# Mutations in a minibinder against a peptidyl-prolyl cis-trans isomerase

The target was a eukaryotic peptidyl-prolyl cis-trans isomerase.

Target sequence: MGDQLPPGWVKNISKSTGKEYYFNTETQESRWTVPTEEEARSARSNQTSQVRASHILAKHRDSRRPSSWRQENITRSKDEALAIIEGYRKQIENGDATFEQIASKYSDCSSAHKGGDLGFFGRGQMQKAFEDVAFGMTTGEISEPFFTESGCHIVLRTG

Starting binder sequence: QNVSYENMSKEQLFAYLQFLIRDLRKALEEGDKSDLRNAFFEDNIDYKVAKEIVKEKGLEDDEEFKKIKAEFEELKEKAEKELGIPKLFN

A model of the two together, with the target as the first chain:
Amino acid sequence: MGDQLPPGWVKNISKSTGKEYYFNTETQESRWTVPTEEEARSARSNQTSQVRASHILAKHRDSRRPSSWRQENITRSKDEALAIIEGYRKQIENGDATFEQIASKYSDCSSAHKGGDLGFFGRGQMQKAFEDVAFGMTTGEISEPFFTESGCHIVLRTG
Amino acid sequence: QNVSYENMSKEQLFAYLQFLIRDLRKALEEGDKSDLRNAFFEDNIDYKVAKEIVKEKGLEDDEEFKKIKAEFEELKEKAEKELGIPKLFN
Repeated sequence: MGDQLPPGWVKNISKSTGKEYYFNTETQESRWTVPTEEEARSARSNQTSQVRASHILAKHRDSRRPSSWRQENITRSKDEALAIIEGYRKQIENGDATFEQIASKYSDCSSAHKGGDLGFFGRGQMQKAFEDVAFGMTTGEISEPFFTESGCHIVLRTG
Repeated sequence: QNVSYENMSKEQLFAYLQFLIRDLRKALEEGDKSDLRNAFFEDNIDYKVAKEIVKEKGLEDDEEFKKIKAEFEELKEKAEKELGIPKLFN
């Protein structure tokens, strides 16, 4: 076990807990346990274990929580939410506004407070549909609209 | 009608945080991992933002907030364990 780490892994100290953890500089995966050689090979074959993304969310009346910082009771339909998100995507594509500007003003997610930024996350941490979109994107790409139990999203992959 | 975190009273902000606790606890108690991921995605994001607003309002040392924080952090830890998320940072 000892001091040998598979390629790409380093040992760090958590500022919040003071405990040692292991970080993969290639995939940005973090864990408390020393990775096995098999786990390290699998991580290298995947190339990325964490991504960073921002999103814009339009909720609808059938969202799991049809409320947001913008509106206590969201009554729009699922189709209207899609149309709203399509409109935001068009504005961003045309250069009429930045992704962050639209997110800050109009997103139904509290991440609007941070320009839509969700920070880094790994697989298993987000809703499955959201995760699949984000991990399938390249940095700088903006997704097509898609639905989760939360509502309709577009995602900007930032890392 | 519109929820604005900046304009929330202390009482409204703490009530909102208590709502997040109830939502996450319900998802944990029901035991469906997919439902838990859906709940945690929203509740954890909302909690992080609400915590920043508590700090901006100078309420971090409020005794009621400390109880709310301790309760939510306990549920967060349980959710992260169930979902397989390493708890390296808060």

Nothing was measured in a laboratory: every structure and every outcome described here was a computational prediction.

## Trial 1: N38Q and V49A

Both mutations lay in the binder's second helix. Asn38 had hydrogen-bonded to target Gln127 and rested against Glu149, while Val49 had packed against target Ser110 and His113. Carrying N38Q and V49A, the binder was predicted to bind less readily than the starting design, which remained the running best.

Gln38 kept the old partners and also reached target Arg64 and Ser150, but Ala49 no longer met His113. The binder shifted, and its Tyr16 lost a hydrogen bond to target Arg65. Either the longer amide or the smaller hydrophobic side chain may have unsettled the helix's fit.

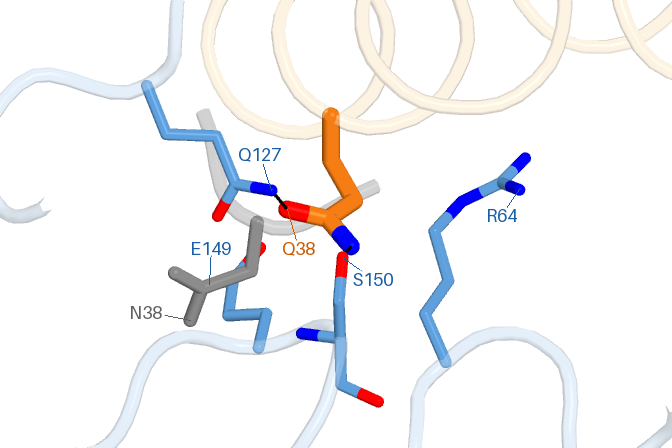
N38Q with target Arg64, Gln127, Glu149 and Ser150, showing the old side chain in gray, the new one in orange and target residues in blue. Dashes in these pictures mark polar contacts in a single prediction; the discussion ignores those that don't recur across predictions.

## Trial 2: F41Q and E52D

In the second helix, binder Phe41 had packed against target His55, Met126, Gln127 and Phe130, whereas Glu52 had no lasting contact. The takeaway for F41Q and E52D was that predicted binding improved, and both were carried forward in the running best.

Gln41 gave up His55 and Phe130 but stayed against Met126 and hydrogen-bonded to the backbone and side chain of Gln127. Asp52 formed a salt bridge with target Lys114. These polar pairings may have outweighed the lost aromatic packing, though their separate contributions were unknown.

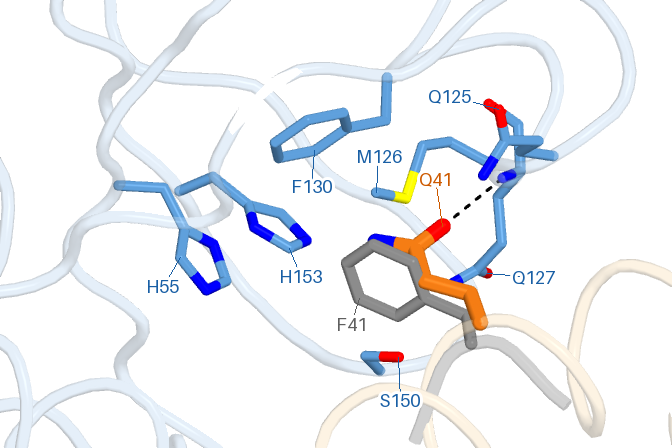
F41Q with target His55, Met126, Gln127 and Phe130.

## Trial 3: E6Y and R37Y

Binder Glu6, in the N-terminal loop, had only grazed target His113. Arg37, in the second helix, had packed against target Gly124 and Lys128, hydrogen-bonded to the Met126 backbone and formed a salt bridge with Glu131. With E6Y and R37Y introduced, predicted affinity fell, and the running best stood.

Tyr6 packed against His113. Tyr37 bonded to the Gly124 and Met126 backbones and met target Phe23, Thr25 and Gln28 in a shifted pose, in which binder Gln41 lost its hold on target Gln127. That loss, together with the missing charge opposite Glu131, plausibly cost more than the rings added.

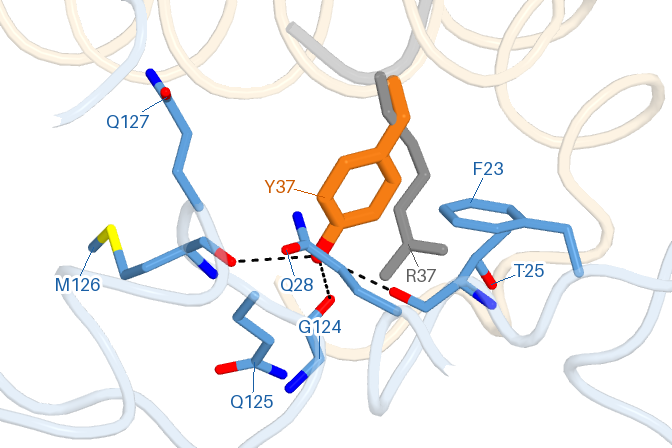
R37Y with target Phe23, Thr25, Gln28, Gly124 and Met126, with the old binder laid onto the new pose.

## Trial 4: N2W and D46Y

Binder Asn2, in the N-terminal loop, had lightly touched target Trp69. Asp46, in the second helix, had formed a salt bridge with target Arg65 and a hydrogen bond with Ser110. When N2W and D46Y were introduced, modelled binding weakened greatly, and neither was kept.

No reliable bound structure emerged, so new contacts could not be assigned. Replacing a compact carboxylate with a bulky neutral ring beside Arg65 was a likely cause, although the tryptophan could also have contributed.

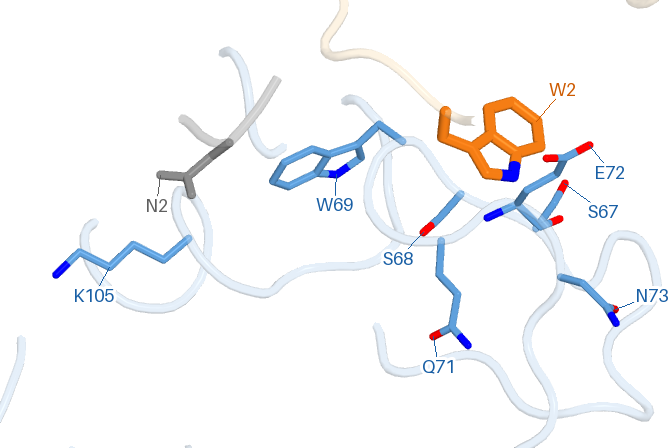
N2W near target Trp69, Gln71 and Glu72, with the variant laid onto the earlier design's pose.

## Trial 5: F40K and D52L

In the second helix, binder Phe40 had brushed target Gln125, and Asp52 had paired with target Lys114. F40K and D52L were expected to lower affinity for the target, leaving the running best unchanged.

Lys40 stayed at the edge of Gln125, and Leu52 only skimmed His113 and Lys114. Leucine cannot form a salt bridge, which probably mattered, and small contact gains at binder Tyr5 and Ile45 did not compensate.

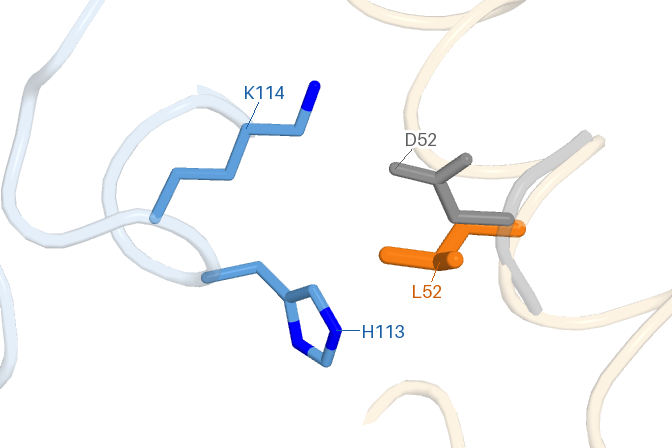
D52L with target His113 and Lys114.

## Trial 6: S4Y, E42R and I85Y

Binder Ser4 had grazed target Trp69, and Ile85, in the C-terminal loop, had packed against target Gly124 and Gln125. Glu42, in the second helix, had formed salt bridges with target Lys59 and Arg64, lain against Arg65 and hydrogen-bonded to Ser150. Bearing S4Y, E42R and I85Y, the binder was predicted to bind far less readily, and the variant was dropped.

Its position on the target could not be determined with confidence. Arginine at 42 would have brought positive charge into an already basic patch, making repulsion a reasonable explanation, but the tyrosines were not tested separately.

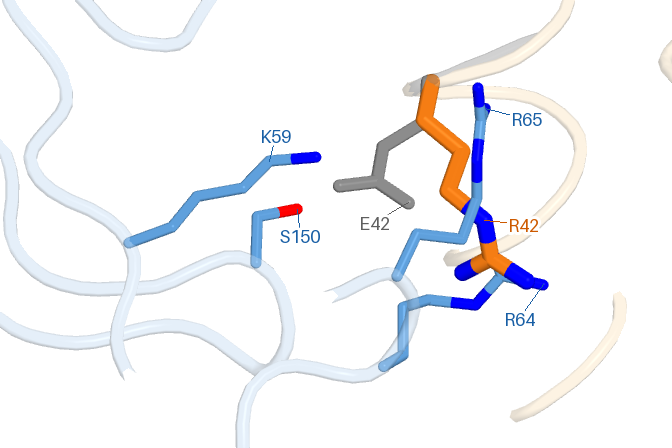
E42R with target Lys59, Arg64, Arg65 and Ser150, with the variant laid onto the earlier design's pose.

## Trial 7: F19E and E42P

Binder Phe19, in the first helix, had packed against target Arg65, and Glu42 had engaged the same basic patch. For F19E and E42P, the computed result was a severe deterioration in binding, so the running best was retained.

The complex was too uncertain to interpret. Proline removed the charge at 42 and, lacking a backbone NH, may have distorted the helix. Glutamate at 19 also removed an aromatic surface from beside Arg65.

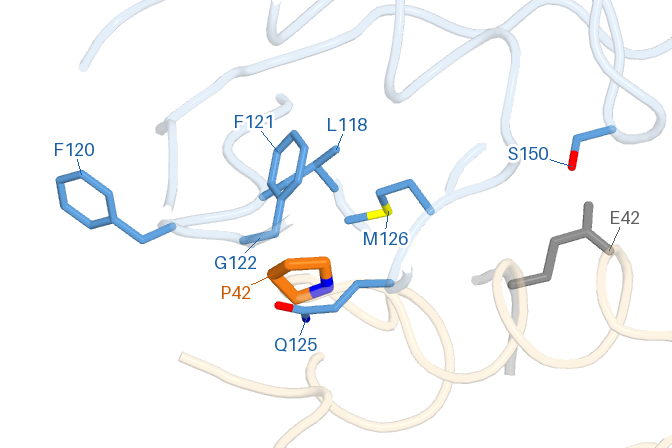
E42P with target Leu118, Phe120, Met126 and Ser150, with the variant laid onto the earlier design's pose.

## Trial 8: D23Q and D52G

Binder Asp23, in the first helix, had formed a salt bridge with target Arg64, as Asp52 had with target Lys114. With D23Q and D52G in place, predicted affinity fell sharply, and both were discarded.

Gln23 merely brushed Arg65, and Gly52 had no stable partner. Binder Asp35 picked up Arg64, but binder Arg37 lost target Gly124 and the Met126 backbone. Removing charge pairs at separate sites probably loosened the interface, and glycine may also have destabilized the helix.

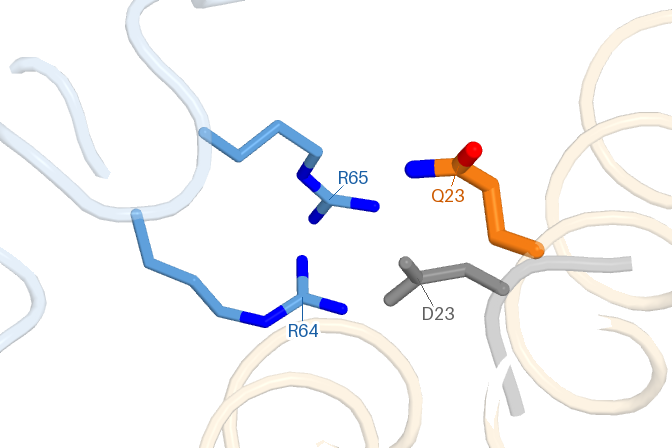
D23Q with target Arg64 and Arg65.

## Trial 9: N2E, D23E and A39T

Binder Asn2 had lain at the edge of target Trp69, Asp23 had paired with target Arg64, and Ala39, in the second helix, had just reached that arginine. Once N2E, D23E and A39T were introduced, modelled binding weakened, and the running best stayed.

Glu2 grazed target Arg70, and Thr39 packed against and hydrogen-bonded to Arg64. Glu23 lay against Arg65 without restoring the Arg64 salt bridge, suggesting that length mattered at 23 as well as charge.

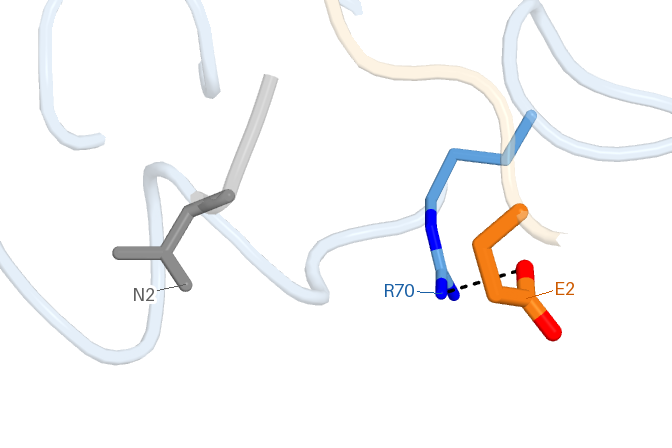
N2E with target Arg70, with the old binder laid onto the new pose.

## Trial 10: D23S, N38Y and Q41N

Binder Asp23 had paired with target Arg64, and Asn38 had rested against target Gln127 and Glu149. Gln41 had packed against target Met126 and hydrogen-bonded to Gln127. D23S, N38Y and Q41N were expected to lower affinity substantially, and none was carried forward.

No dependable binding arrangement was found. Serine lacked the charge for Arg64, tyrosine may have crowded its site, and asparagine may have been too short to reach Gln127. These possibilities could not be separated.

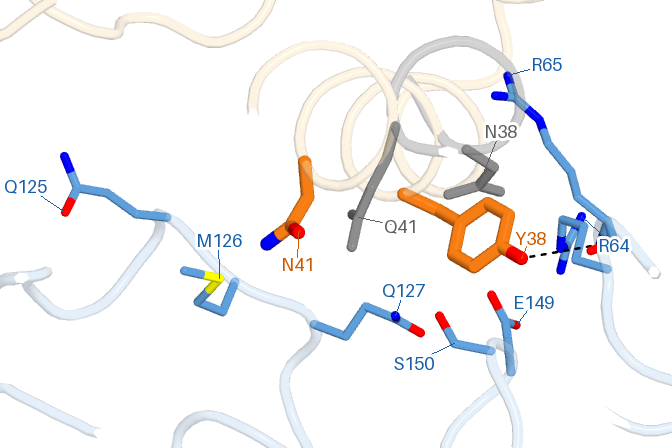
N38Y and Q41N with target Arg64, Met126, Gln127 and Glu149.

## Trial 11: V3D, D23L and E42D

Binder Val3 had lightly touched target Trp69 and Asp23 had paired with target Arg64, while Glu42 had spanned target Lys59, Arg64, Arg65 and Ser150. With V3D, D23L and E42D, the binder was predicted to engage the target much less readily, and the running best was kept.

Asp3 made no persistent contact, and Leu23 traded the salt bridge for packing against Arg65. The shorter Asp42 kept Arg64 and Ser150 but missed Lys59 and Arg65. The pose shifted, possibly because the basic patch was less firmly held.

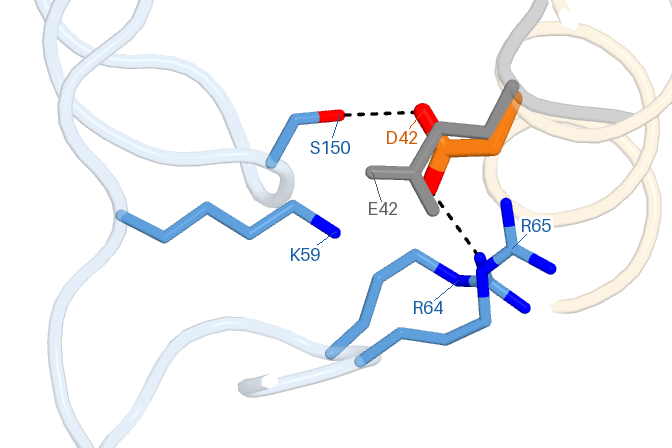
E42D with target Lys59, Arg64, Arg65 and Ser150.

## Trial 12: Y5E and R37M

Binder Tyr5, in the N-terminal loop, had packed against target Ser110. Arg37 had linked the target's Met126 backbone and Glu131 side chain. The upshot of Y5E and R37M was poorer predicted binding, and neither was adopted.

Glu5 stayed against Ser110 and added a hydrogen bond to it. Met37 packed against Gln125 and Met126 but made neither of arginine's polar interactions. As with tyrosine at 37, the missing salt bridge to Glu131 was a plausible cost.

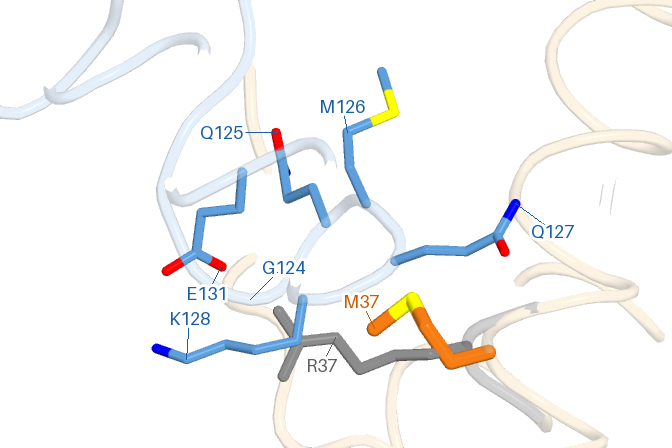
R37M with target Gln125, Met126, Lys128 and Glu131.

## Trial 13: N2P and S4P

Binder Asn2 and Ser4, both in the N-terminal loop, had made only glancing contact with target Trp69. With N2P and S4P introduced, predicted affinity rose, and this variant became the running best.

Pro2 packed against target Arg70 and Gln71, while Pro4 remained marginal to Trp69. Binder Glu42 lost its salt bridge with target Lys59, so that pairing appeared dispensable. Proline restricts backbone motion, and the pair may have held the loop in a shape suited to the target.

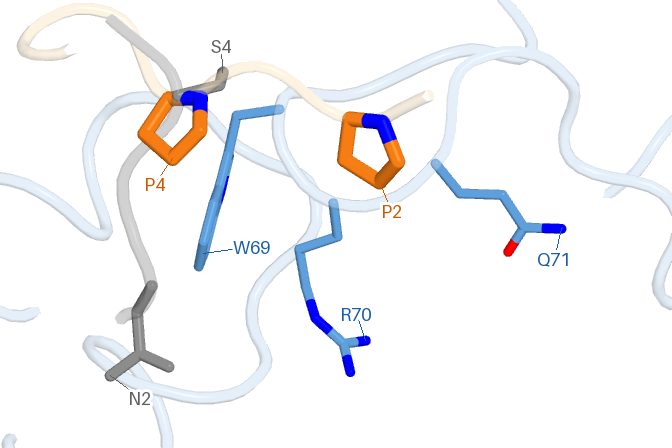
N2P and S4P with target Trp69, Arg70 and Gln71, with the old binder laid onto the new pose.

## Trial 14: E42R and D46L

In the running best, binder Glu42 had formed salt bridges with target Arg64 and Arg65 and a hydrogen bond with Ser150. Asp46, a helical turn away, had engaged target Arg65 and Ser110. On introducing E42R and D46L, modelled binding weakened drastically, and both were rejected.

The binder could not be placed reliably. Losing both carboxylates while adding a positive charge probably left this face of the helix incompatible with the target's arginines.

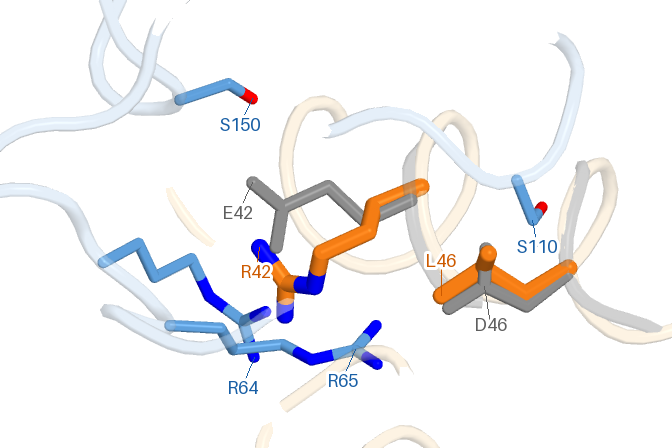
E42R and D46L with target Arg64, Arg65, Ser110 and Ser150, with the variant laid onto the earlier design's pose.

## Trial 15: P4Q, E42D and L88Y

Binder Pro4 had skimmed target Trp69, and Glu42 had engaged target Arg64, Arg65 and Ser150. Leu88, in the C-terminal loop, had no regular partner. P4Q, E42D and L88Y were expected to reduce affinity, so the running best held.

Gln4 remained peripheral, and Tyr88 only brushed target Ser49 and Gln50. Asp42 again kept Arg64 and Ser150 but missed Arg65. Binder Asp43 gained a salt bridge with Arg64, while Pro2 lost target Gln71. Shorter reach at 42 or a more flexible N-terminal loop could have explained the decline.

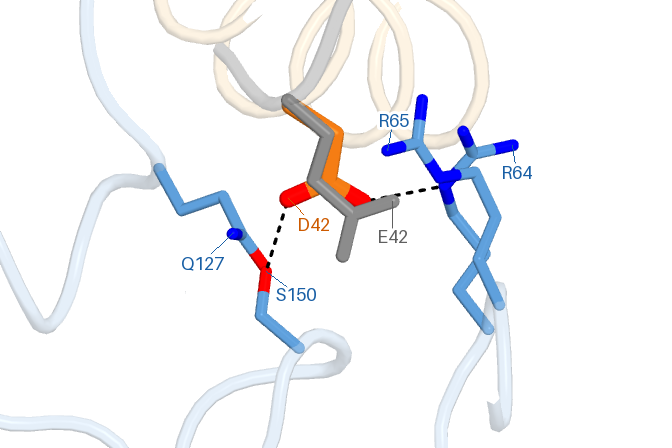
E42D with target Arg64, Arg65, Gln127 and Ser150.

## Trial 16: K48R, D61N and E80K

Binder Lys48, in the second helix, had grazed target Lys114. Asp61, in a loop, and Glu80, in the third helix, had no sustained target contact. Carrying K48R, D61N and E80K, the binder was predicted to bind more readily and became the running best.

Arg48 hydrogen-bonded to the backbone of target Leu118, plausibly aided by arginine's longer reach. In the binder's tail, Phe89 now packed against target Gly122 and Gln125, and the Asn90 backbone hydrogen-bonded to Gln125. Asn61 and Lys80 still had no steady partners, so contacts did not explain any part they played.

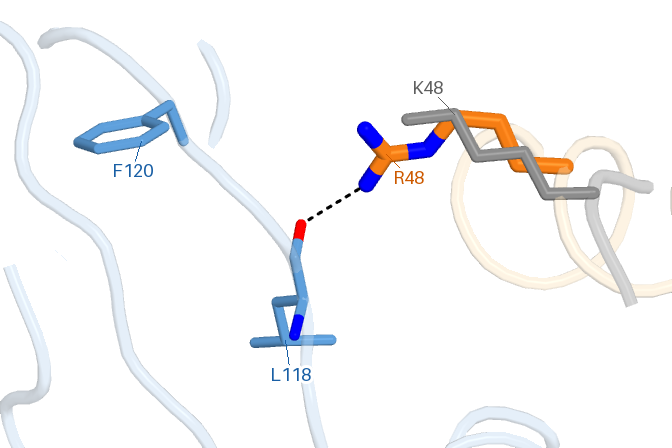
K48R with target Leu118 and Phe120.

## The final design

The best design overall came from trial 16 and carried N2P, S4P, F41Q, K48R, E52D, D61N and E80K. Its interface was modelled with confidence, and its predicted binding was far better than that of the starting design.

Final binder sequence: QPVPYENMSKEQLFAYLQFLIRDLRKALEEGDKSDLRNAFQEDNIDYRVAKDIVKEKGLENDEEFKKIKAEFEELKEKAKKELGIPKLFN

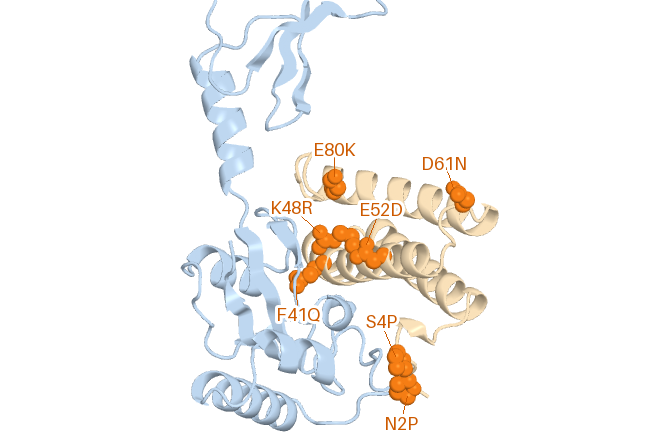
The whole final complex, with the target in pale blue, the binder in pale orange and side chains that differ from the start as orange spheres.

## What the predictions favored

Because mutations were always tested in combination, each preference was an inference. The predictions most consistently favored acidic binder residues facing target Arg64 and Arg65: Asp23, Glu42 and Asp46, with Asp43 and the ring of Phe19 alongside. Length seemed to matter, since glutamate at 23 missed Arg64 and aspartate at 42 missed Arg65.

The binder's second helix carried most of the interface. The favored side chains were arginine at 37 for target Glu131 and the Met126 backbone, glutamine at 41 for Gln127, arginine at 48 for the Leu118 backbone, and aspartate at 52 for Lys114. Between them, binder Ile45 and Val49 supplied hydrophobic packing against target Leu118 and His113, respectively. At the ends, the predictions favored prolines at binder positions 2 and 4 near target Trp69 to Gln71, and a tail that laid Ile85 and Phe89 against target Gln125.

The predictions disfavored variants with arginine or proline at binder position 42, bulky neutral residues at 46, larger residues at 38, or uncharged residues at 23, 37 or 52. New contacts elsewhere did not make up for such changes.